The target is single-stranded DNA-binding protein.

Target sequence: MNKIFLIGNLTKDPELTETSNGTSLCRFVIAVNRPYAPNGEVDYFNITVWRAVAESCGKFLKKGSKVAVSGSLQNRSYDDKDGIKRYVTDIVAGEVEFLSSKSASDNSSVNSEKAEKIQKLQIVPDDDDLPF

Starting binder sequence: SPEEERRERESLRAARRFLEALERGEPPAPEDVRILRAAGGDGLQIHLQDPAEAVNDPETRRVMIRMVRRALQQ

Folding the sequences together gives this model.
């Protein structure tokens, strides 16, 4: 089985382009922090999407967007200009789900104190904190 | 190769435990998270930045359950 699932944030705006045949493709990189990593390690994944999914990604995604991606790994190699073989792993995504990026899109935020105050009231949110 | 088959079986078993934990509203076991992140391209891989978020954020939990369940049913 060749299936990979990712949840992470875009490192920069996606690049929407077309092939010479007019087929849409979109490329972006997702950052995924490793859980339980003592040094705060981050993995970066190169995502490629095609056609209608590519157009949606180009239209709606931007730096910091949180997504769930479902796709397949495609390994490739090439020789660099010095003749050294290099290996690259691409992820060809069949599905991209745009997640609510409330916390990520608020990174420069009003610091989410409004959301925290709502949690302290306990009545409004389905909040799983403490008070029960 | 026999080694690749063992890794694939291990990743599928870890994925089932992962799915069952999410369906129960429980965080996935750290061992299963590590197995799924380390699986090769011939297995099932899951990379997520915060396993507790997969449980505590309803949108993320629903998406993860849907995607993983679909993959396991083929």
């Amino acid at each position: 089985m060749n299936k990979i699932f990712l949840i992470g944030n875009l490192t920069k705006d996606p690049e929407l382009t077309e092939t010479s045949n007019g087929t849409s493709l979109c490329r972006f990189v997702i950052a995924v922090n490793r859980p339980y990593a003592p040094n705060g390690e981050v993995d970066y994944f190169n995502i490629t999407v095609w056609r209608a999914v590519a157009e949606s990604c180009g239209k709606f995604l931007k730096k910091g967007s949180k997504v769930a991606v479902s796709g397949s790994l495609q390994n490739r190699s090439y020789d660099d200009k010095d003749g050294i073989k290099r290996y690259v792993t691409d992820i060809v995504a069949g599905e991209v789900e745009f997640l609510s990026s409330k916390s990520a899109s608020d990174n420069s935020s009003v610091n989410s104190e409004k959301a925290e105050k709502i949690q302290k009231l306990q009545i409004v949110p389905d909040d799983d904190d403490l008070p029960f | 190769s026999p080694e690749e088959e063992r890794r694939e079986r291990e990743s599928l078993r870890a994925a089932r435990r992962f799915l069952e934990a999410l369906e129960r509203g429980e965080p996935p076991a750290p061992e299963d998270v590590r197995i799924l992140r380390a699986a090769g391209g011939d297995g099932l891989q899951i990379h997520l930045q915060d396993p507790a978020e997969a449980v505590n954020d309803p949108e993320t939990r629903r998406v993860m359950i849907r995607m993983v369940r679909r993959a396991l049913q083929q």

All structures here are computed, not measured, as is every verdict on whether a change strengthens, weakens or maintains binding.

## Trial 1: Positions 8, 49 and 64

E8L/Q49H/M64K comes out far behind the starting design, our first reference, in the prediction. Originally, binder Glu8 hydrogen-bonds to the backbone of target Met1, Gln49 meets target Asn9 and Asn33, and Met64 rests against target Ile7. The variant cannot be placed reliably, so its contacts are unknown. A charged lysine beside that isoleucine is one plausible cost.

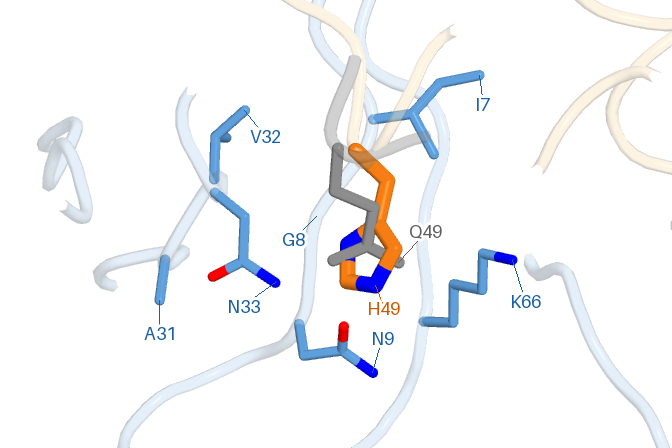
Q49H near target Ile7, Asn9, Asn33 and Lys66, with the old side chain gray, the new one orange and target residues blue. Dashes in these pictures mark polar contacts in a single prediction; the discussion ignores those that don't recur across predictions.

## Trial 2: Positions 44, 45 and 53

The predicted effect of L44F/Q45Y/E53D is strongly negative. In the reference, Leu44 on the binder's strand contacts target Met1 and Phe5, while Gln45 pairs with the backbone of target Lys3 and Phe5. Binder Glu53 forms a salt bridge with target Lys66. No dependable binding arrangement emerges. The rings may crowd the paired strands, or the shorter aspartate may miss the lysine.

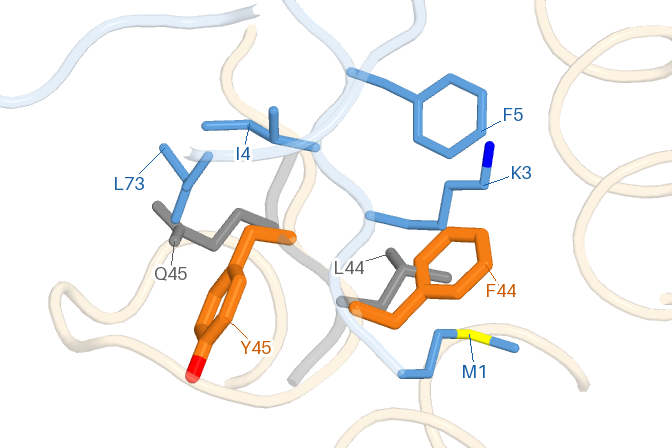
Q45Y and L44F beside target Met1, Lys3, Ile4 and Phe5.

## Trial 3: Positions 53 and 66

E53Q/R66K is predicted to weaken binding. Binder Gln53 offers target Lys66 a hydrogen bond in place of a salt bridge. On the binder's last helix, Arg66 pairs with target Glu95 and Glu97, but its lysine replacement reaches only Glu97. The reduced charge pairing seems to outweigh gains elsewhere, including a salt bridge from binder Arg37 to target Asp43.

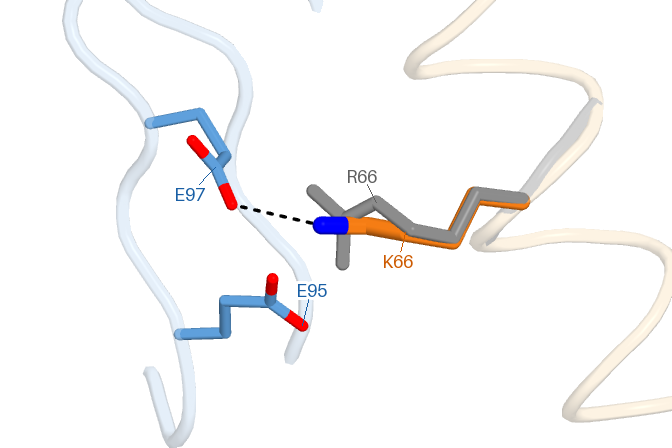
R66K with target Glu95 and Glu97.

## Trial 4: Positions 46, 53 and 66

With I46T/E53Q/R66A, the modelled interface deteriorates sharply, and the binder's placement is uncertain. Both charge pairings from the previous trial are affected, and alanine can form no salt bridge at all. Ile46, which lies against target Phe5 from the binder's strand, also becomes smaller and more polar, probably a poor match for an aromatic ring.

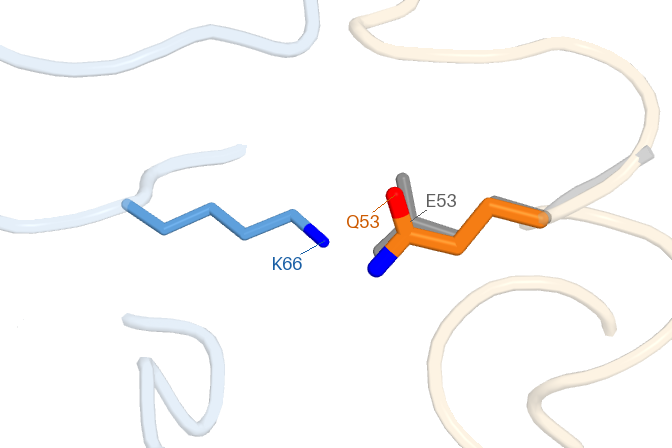
E53Q and target Lys66, with the variant superimposed on the earlier design's pose.

## Trial 5: Positions 51, 53 and 66

P51G/E53T/R66Q falls well behind in the prediction. Pro51, in the binder's third helix, nestles against Pro35 and Tyr36 in a target loop, whereas glycine only grazes Pro35. Binder Thr53 and Gln66 find no lasting partners. New contacts elsewhere along that loop apparently cannot make up for the lost packing and salt bridges.

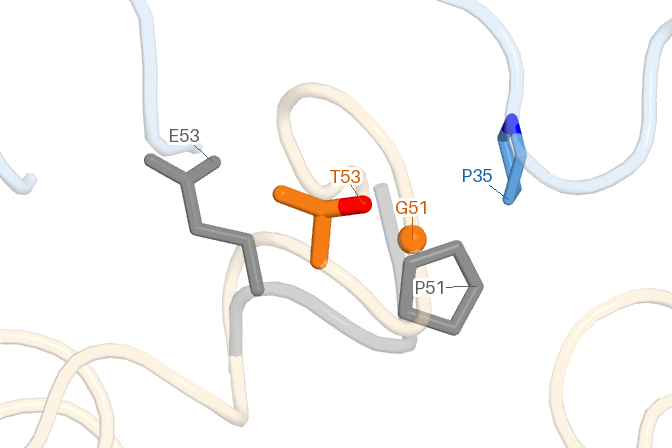
P51G and E53T with target Pro35, the old binder superimposed on the new pose.

## Trial 6: Positions 43, 47 and 49

G43H/H47A/Q49L is predicted to weaken binding greatly, and yields no trustworthy complex. In the reference, binder Gly43 makes a backbone hydrogen bond with target Met1, and His47 reaches from the binder's strand to target Ile4, Leu6 and Phe45. Alanine would probably leave that hydrophobic patch uncovered, while Leu49 cannot reproduce the side-chain hydrogen bond to target Asn9.

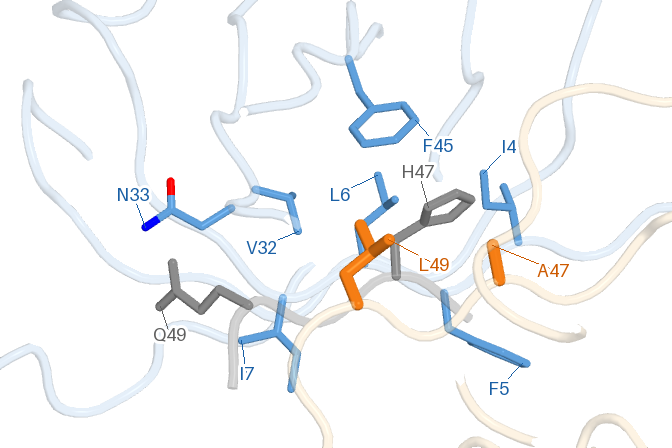
Q49L and H47A near target Ile4, Leu6, Asn33 and Phe45, with the variant superimposed on the earlier design's pose.

## Trial 7: Positions 37 and 48

R37Q/L48V comes out level in the prediction, and the starting design stays the reference. Glutamine in the binder's second helix removes a positive charge near target Arg34, but also gives up most of the packing there. On the binder's strand, Val48 settles against target Ile7, which leucine only brushes. The gains and losses may cancel.

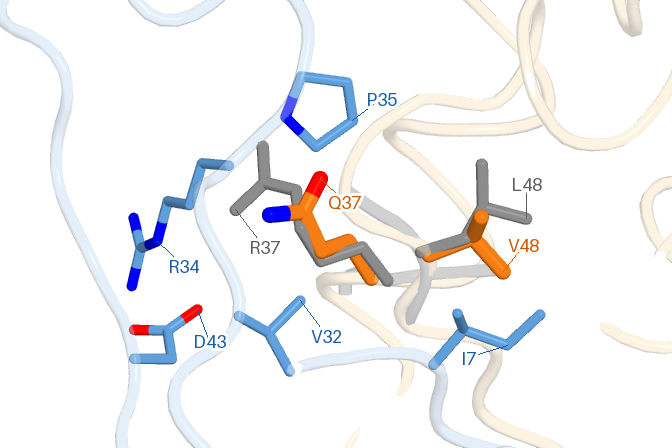
L48V and R37Q with target Ile7, Val32, Arg34 and Pro35.

## Trial 8: Positions 8, 30 and 45

The modelled interface deteriorates badly with E8K/P30L/Q45E. Binder Lys8 loses the hydrogen bond to target Met1, and Leu30 loses proline's contact with target Tyr36. Binder Leu12 and Val33 also let go of Met1 and Tyr36, respectively. Since Glu45 preserves the strand contacts, the visible damage lies mainly where the binder's first two helices meet the target.

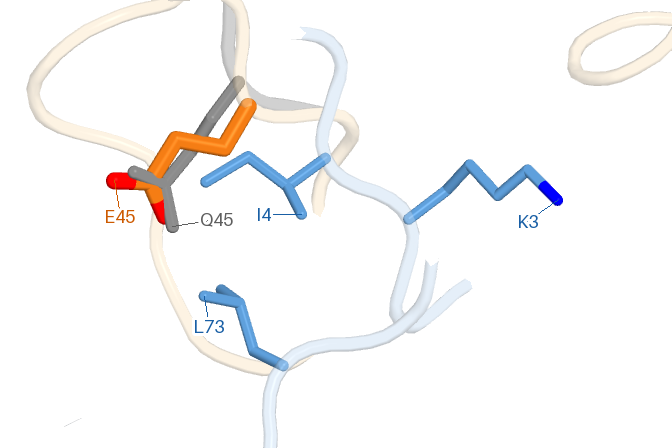
Q45E beside target Lys3, Ile4 and Leu73.

## Trial 9: Positions 37, 42 and 49

R37K/D42E/Q49T has a negative predicted effect. Binder Lys37 forms a salt bridge with target Asp43, but stays near the like charge of target Arg34 without packing against it. In the binder's loops, Glu42 loses the backbone bond to target Met1, and Thr49 hydrogen-bonds to the backbone of target Ile7 instead of to Asn9. These mixed changes leave the cause unclear.

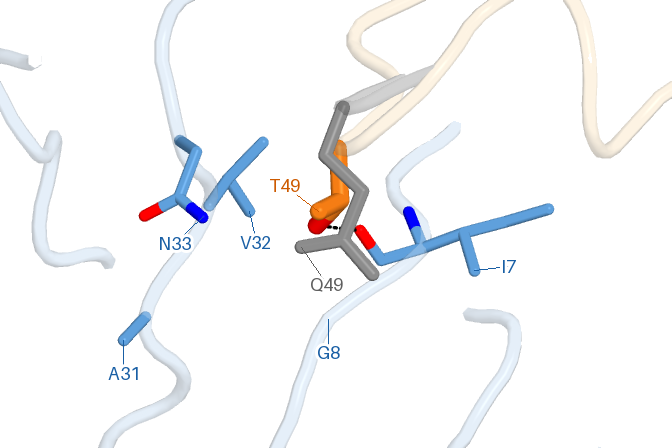
Q49T near target Ile7, Val32 and Asn33, the old binder superimposed on the new pose.

## Trial 10: Positions 45 and 67

Q45V/M67L comes out far behind in the prediction. Binder Val45 retains the strand pairing and the contact with target Ile4. On the last helix, Leu67 still meets target Phe5 and Ser70 but misses Ala68, which the longer methionine reaches. Binder Asp42 also loses its backbone bond to target Met1. Such modest changes do not fully explain so large a drop.

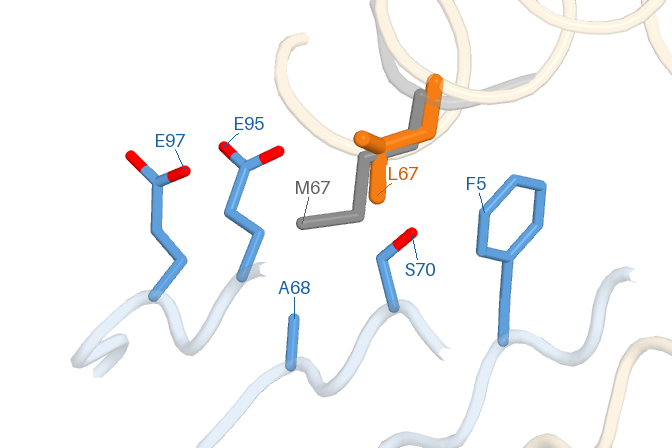
M67L with target Phe5, Ala68 and Ser70.

## Trial 11: Positions 49 and 59

Q49D/E59R is predicted to strengthen binding and becomes the reference. Just past the binder's strand, Asp49 trades contacts with target Asn9 and Asn33 for packing against Ile7 and a salt bridge with Lys66. On the last helix, Arg59 keeps the contact with target Leu99, leaves Ser100, and gains a salt bridge with Glu97 and a hydrogen bond to the Phe98 backbone. Both new charges complement the target, so either could be responsible.

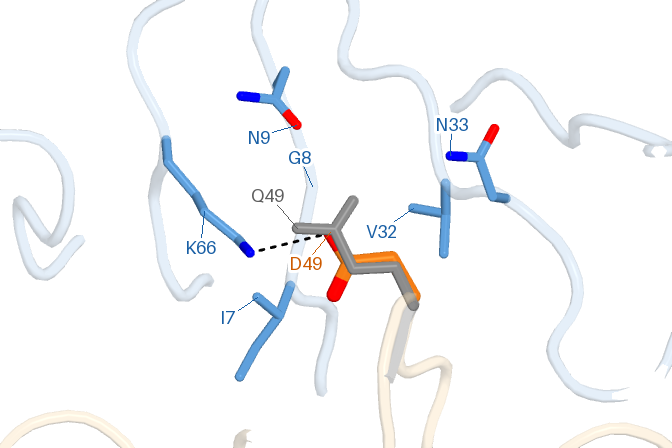
Q49D near target Ile7, Asn9, Asn33 and Lys66, the old binder superimposed on the new pose.

## Trial 12: Positions 37, 45 and 63

Against this reference, R37Q/Q45E/V63I comes out behind in the prediction. Binder Gln37 again only skims target Arg34 and Pro35. Glu45 keeps the strand contacts, and Ile63 lies against target Glu97 as valine does. The cost may be partly indirect, as binder Leu44 slips off target Met1 and binder Arg59 off target Leu99.

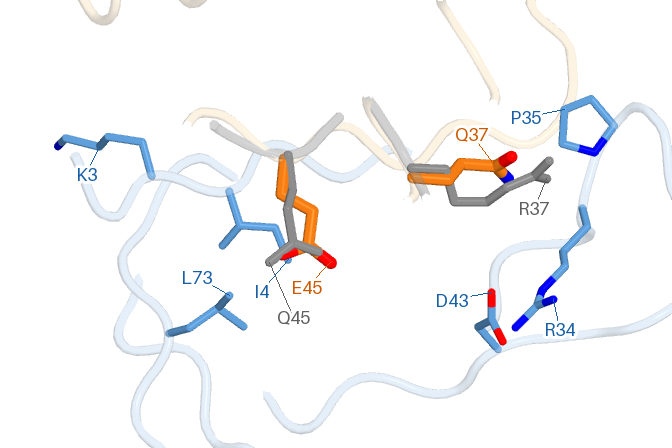
Q45E and R37Q with target Lys3, Ile4, Arg34 and Pro35.

## Trial 13: Positions 47, 64 and 68

The modelled interface deteriorates with H47Y/M64L/V68L. Binder Tyr47 covers the same target residues as histidine, while Leu64 and Leu68 on the last helix still touch target Ile7 and Phe5, respectively. Binder Asp49 even adds a backbone bond to target Ile7. The contacts offer no explanation for the decline.

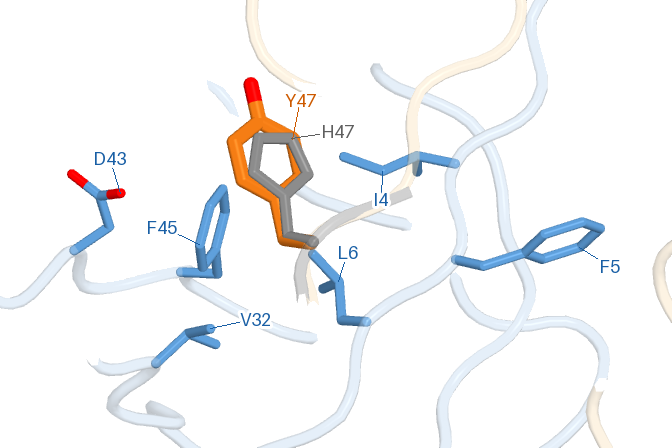
H47Y beside target Ile4, Leu6 and Phe45.

## Trial 14: Positions 59, 63 and 67

R59F/V63D/M67A has a large negative predicted effect. Binder Phe59 leans on target Glu97 but loses arginine's polar bonds, and Asp63 brings a negative charge close to target Glu95. Binder Ala67 gives up the packing against target Phe5, Ala68 and Ser70. The binder shifts and loses several contacts with target Met1, plausibly because its last helix no longer suits the surface in charge or shape.

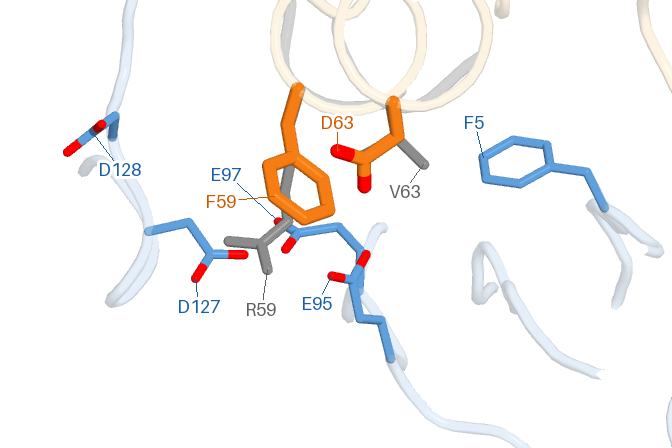
R59F and V63D with target Phe5, Glu95 and Glu97, the old binder superimposed on the new pose.

## Trial 15: Positions 44, 47 and 67

L44I/H47Y/M67W comes out ahead in the prediction and is carried forward as the reference. Binder Ile44 keeps target Met1 and Phe5 but drops Lys3, and Tyr47 preserves histidine's contacts. Binder Trp67 extends methionine's reach to target Val69, Glu95 and Glu97, and hydrogen-bonds to Glu95. Binder Gly43 also gains a backbone bond to target Lys3. The broad indole ring is the likeliest contributor, though it is never tested alone.

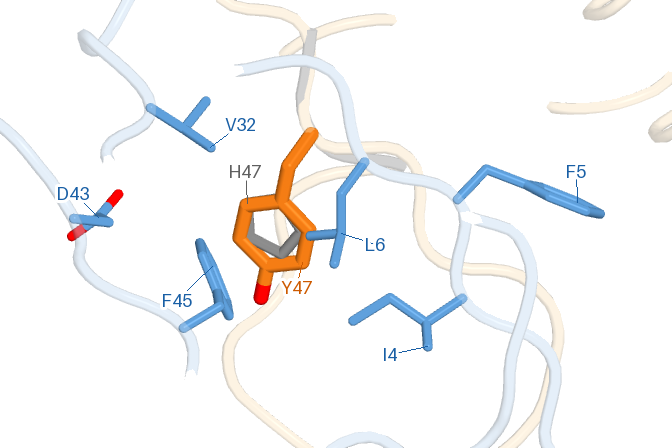
H47Y with target Ile4, Phe5, Leu6 and Phe45.

## Trial 16: Positions 42, 59 and 66

D42E/R59Y/R66E leaves predicted binding essentially unchanged, and the reference stands. Binder residue 42 only brushes target Met1 either way. Binder Tyr59 stays against target Leu99 and hydrogen-bonds to Glu97 instead of the Phe98 backbone. With Trp67 present, binder Arg66 already has little contact with target Glu97, which may explain why a glutamate with no stable partner is tolerated.

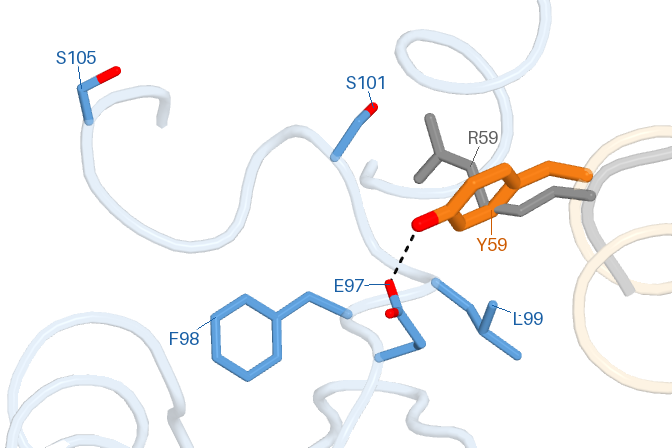
R59Y near target Glu97, Phe98 and Leu99.

## Trial 17: Positions 44 and 45

I44E/Q45L is predicted to weaken binding substantially. Binder Leu45 maintains the strand pairing, but Glu44 abandons target Met1 and Phe5 and only grazes Lys3. Binder Gly43 loses its backbone bonds to the target as well. A charge at this hydrophobic spot probably loosens the start of the strand.

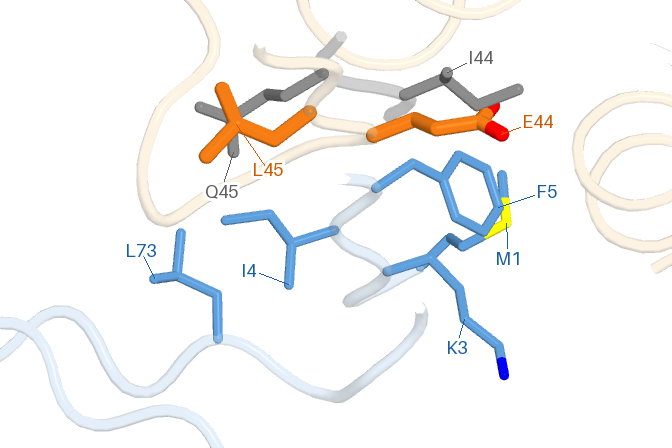
Q45L and I44E beside target Met1, Lys3, Ile4 and Phe5.

## What the target wants

The best design comes from trial 15 and carries L44I/H47Y/Q49D/E59R/M67W. It comes out far ahead of the start in the prediction, with a confidently modelled interface.

Final sequence: SPEEERRERESLRAARRFLEALERGEPPAPEDVRILRAAGGDGIQIYLDDPAEAVNDPRTRRVMIRWVRRALQQ

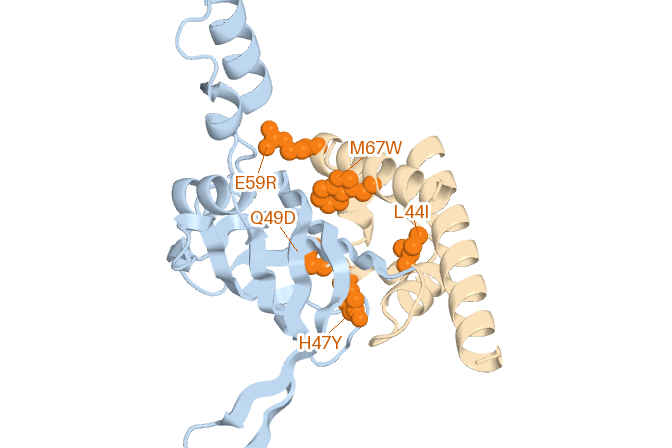
The final complex, with the target pale blue, the binder pale orange and side chains that differ from the start as orange spheres.

The predictions favor a binder whose residues 43, 45 and 47 pair with the target's backbone from Met1 to Ile7. Around that strand, hydrophobic side chains at binder positions 44, 46, 48, 64, 68 and 71 cover target Phe5 and Ile7, and a ring at 47 covers Ile4, Leu6 and Phe45. Position 67 appears to want a large side chain, with tryptophan spanning target Phe5, Ala68 to Ser70, Glu95 and Glu97.

At the edges, the favored design sets acidic residues 49 and 53 against target Lys66, and Arg70 against target Glu95. Binder position 59 seems to suit a long hydrogen-bond donor, arginine or tyrosine, beside target Leu99. Binder Pro30, Val33 and Pro51 hold the target loop around Tyr36, while Glu8 and Leu12 secure target Met1.

The predictions argue against charge at hydrophobic binder positions such as 44 and 64, an acid at 63, and smaller side chains at 47, 51 or 67. Every variant replacing binder Gln45 also falls behind, even with the strand pairing intact. Because substitutions always come in groups here, these preferences for individual positions remain inferences.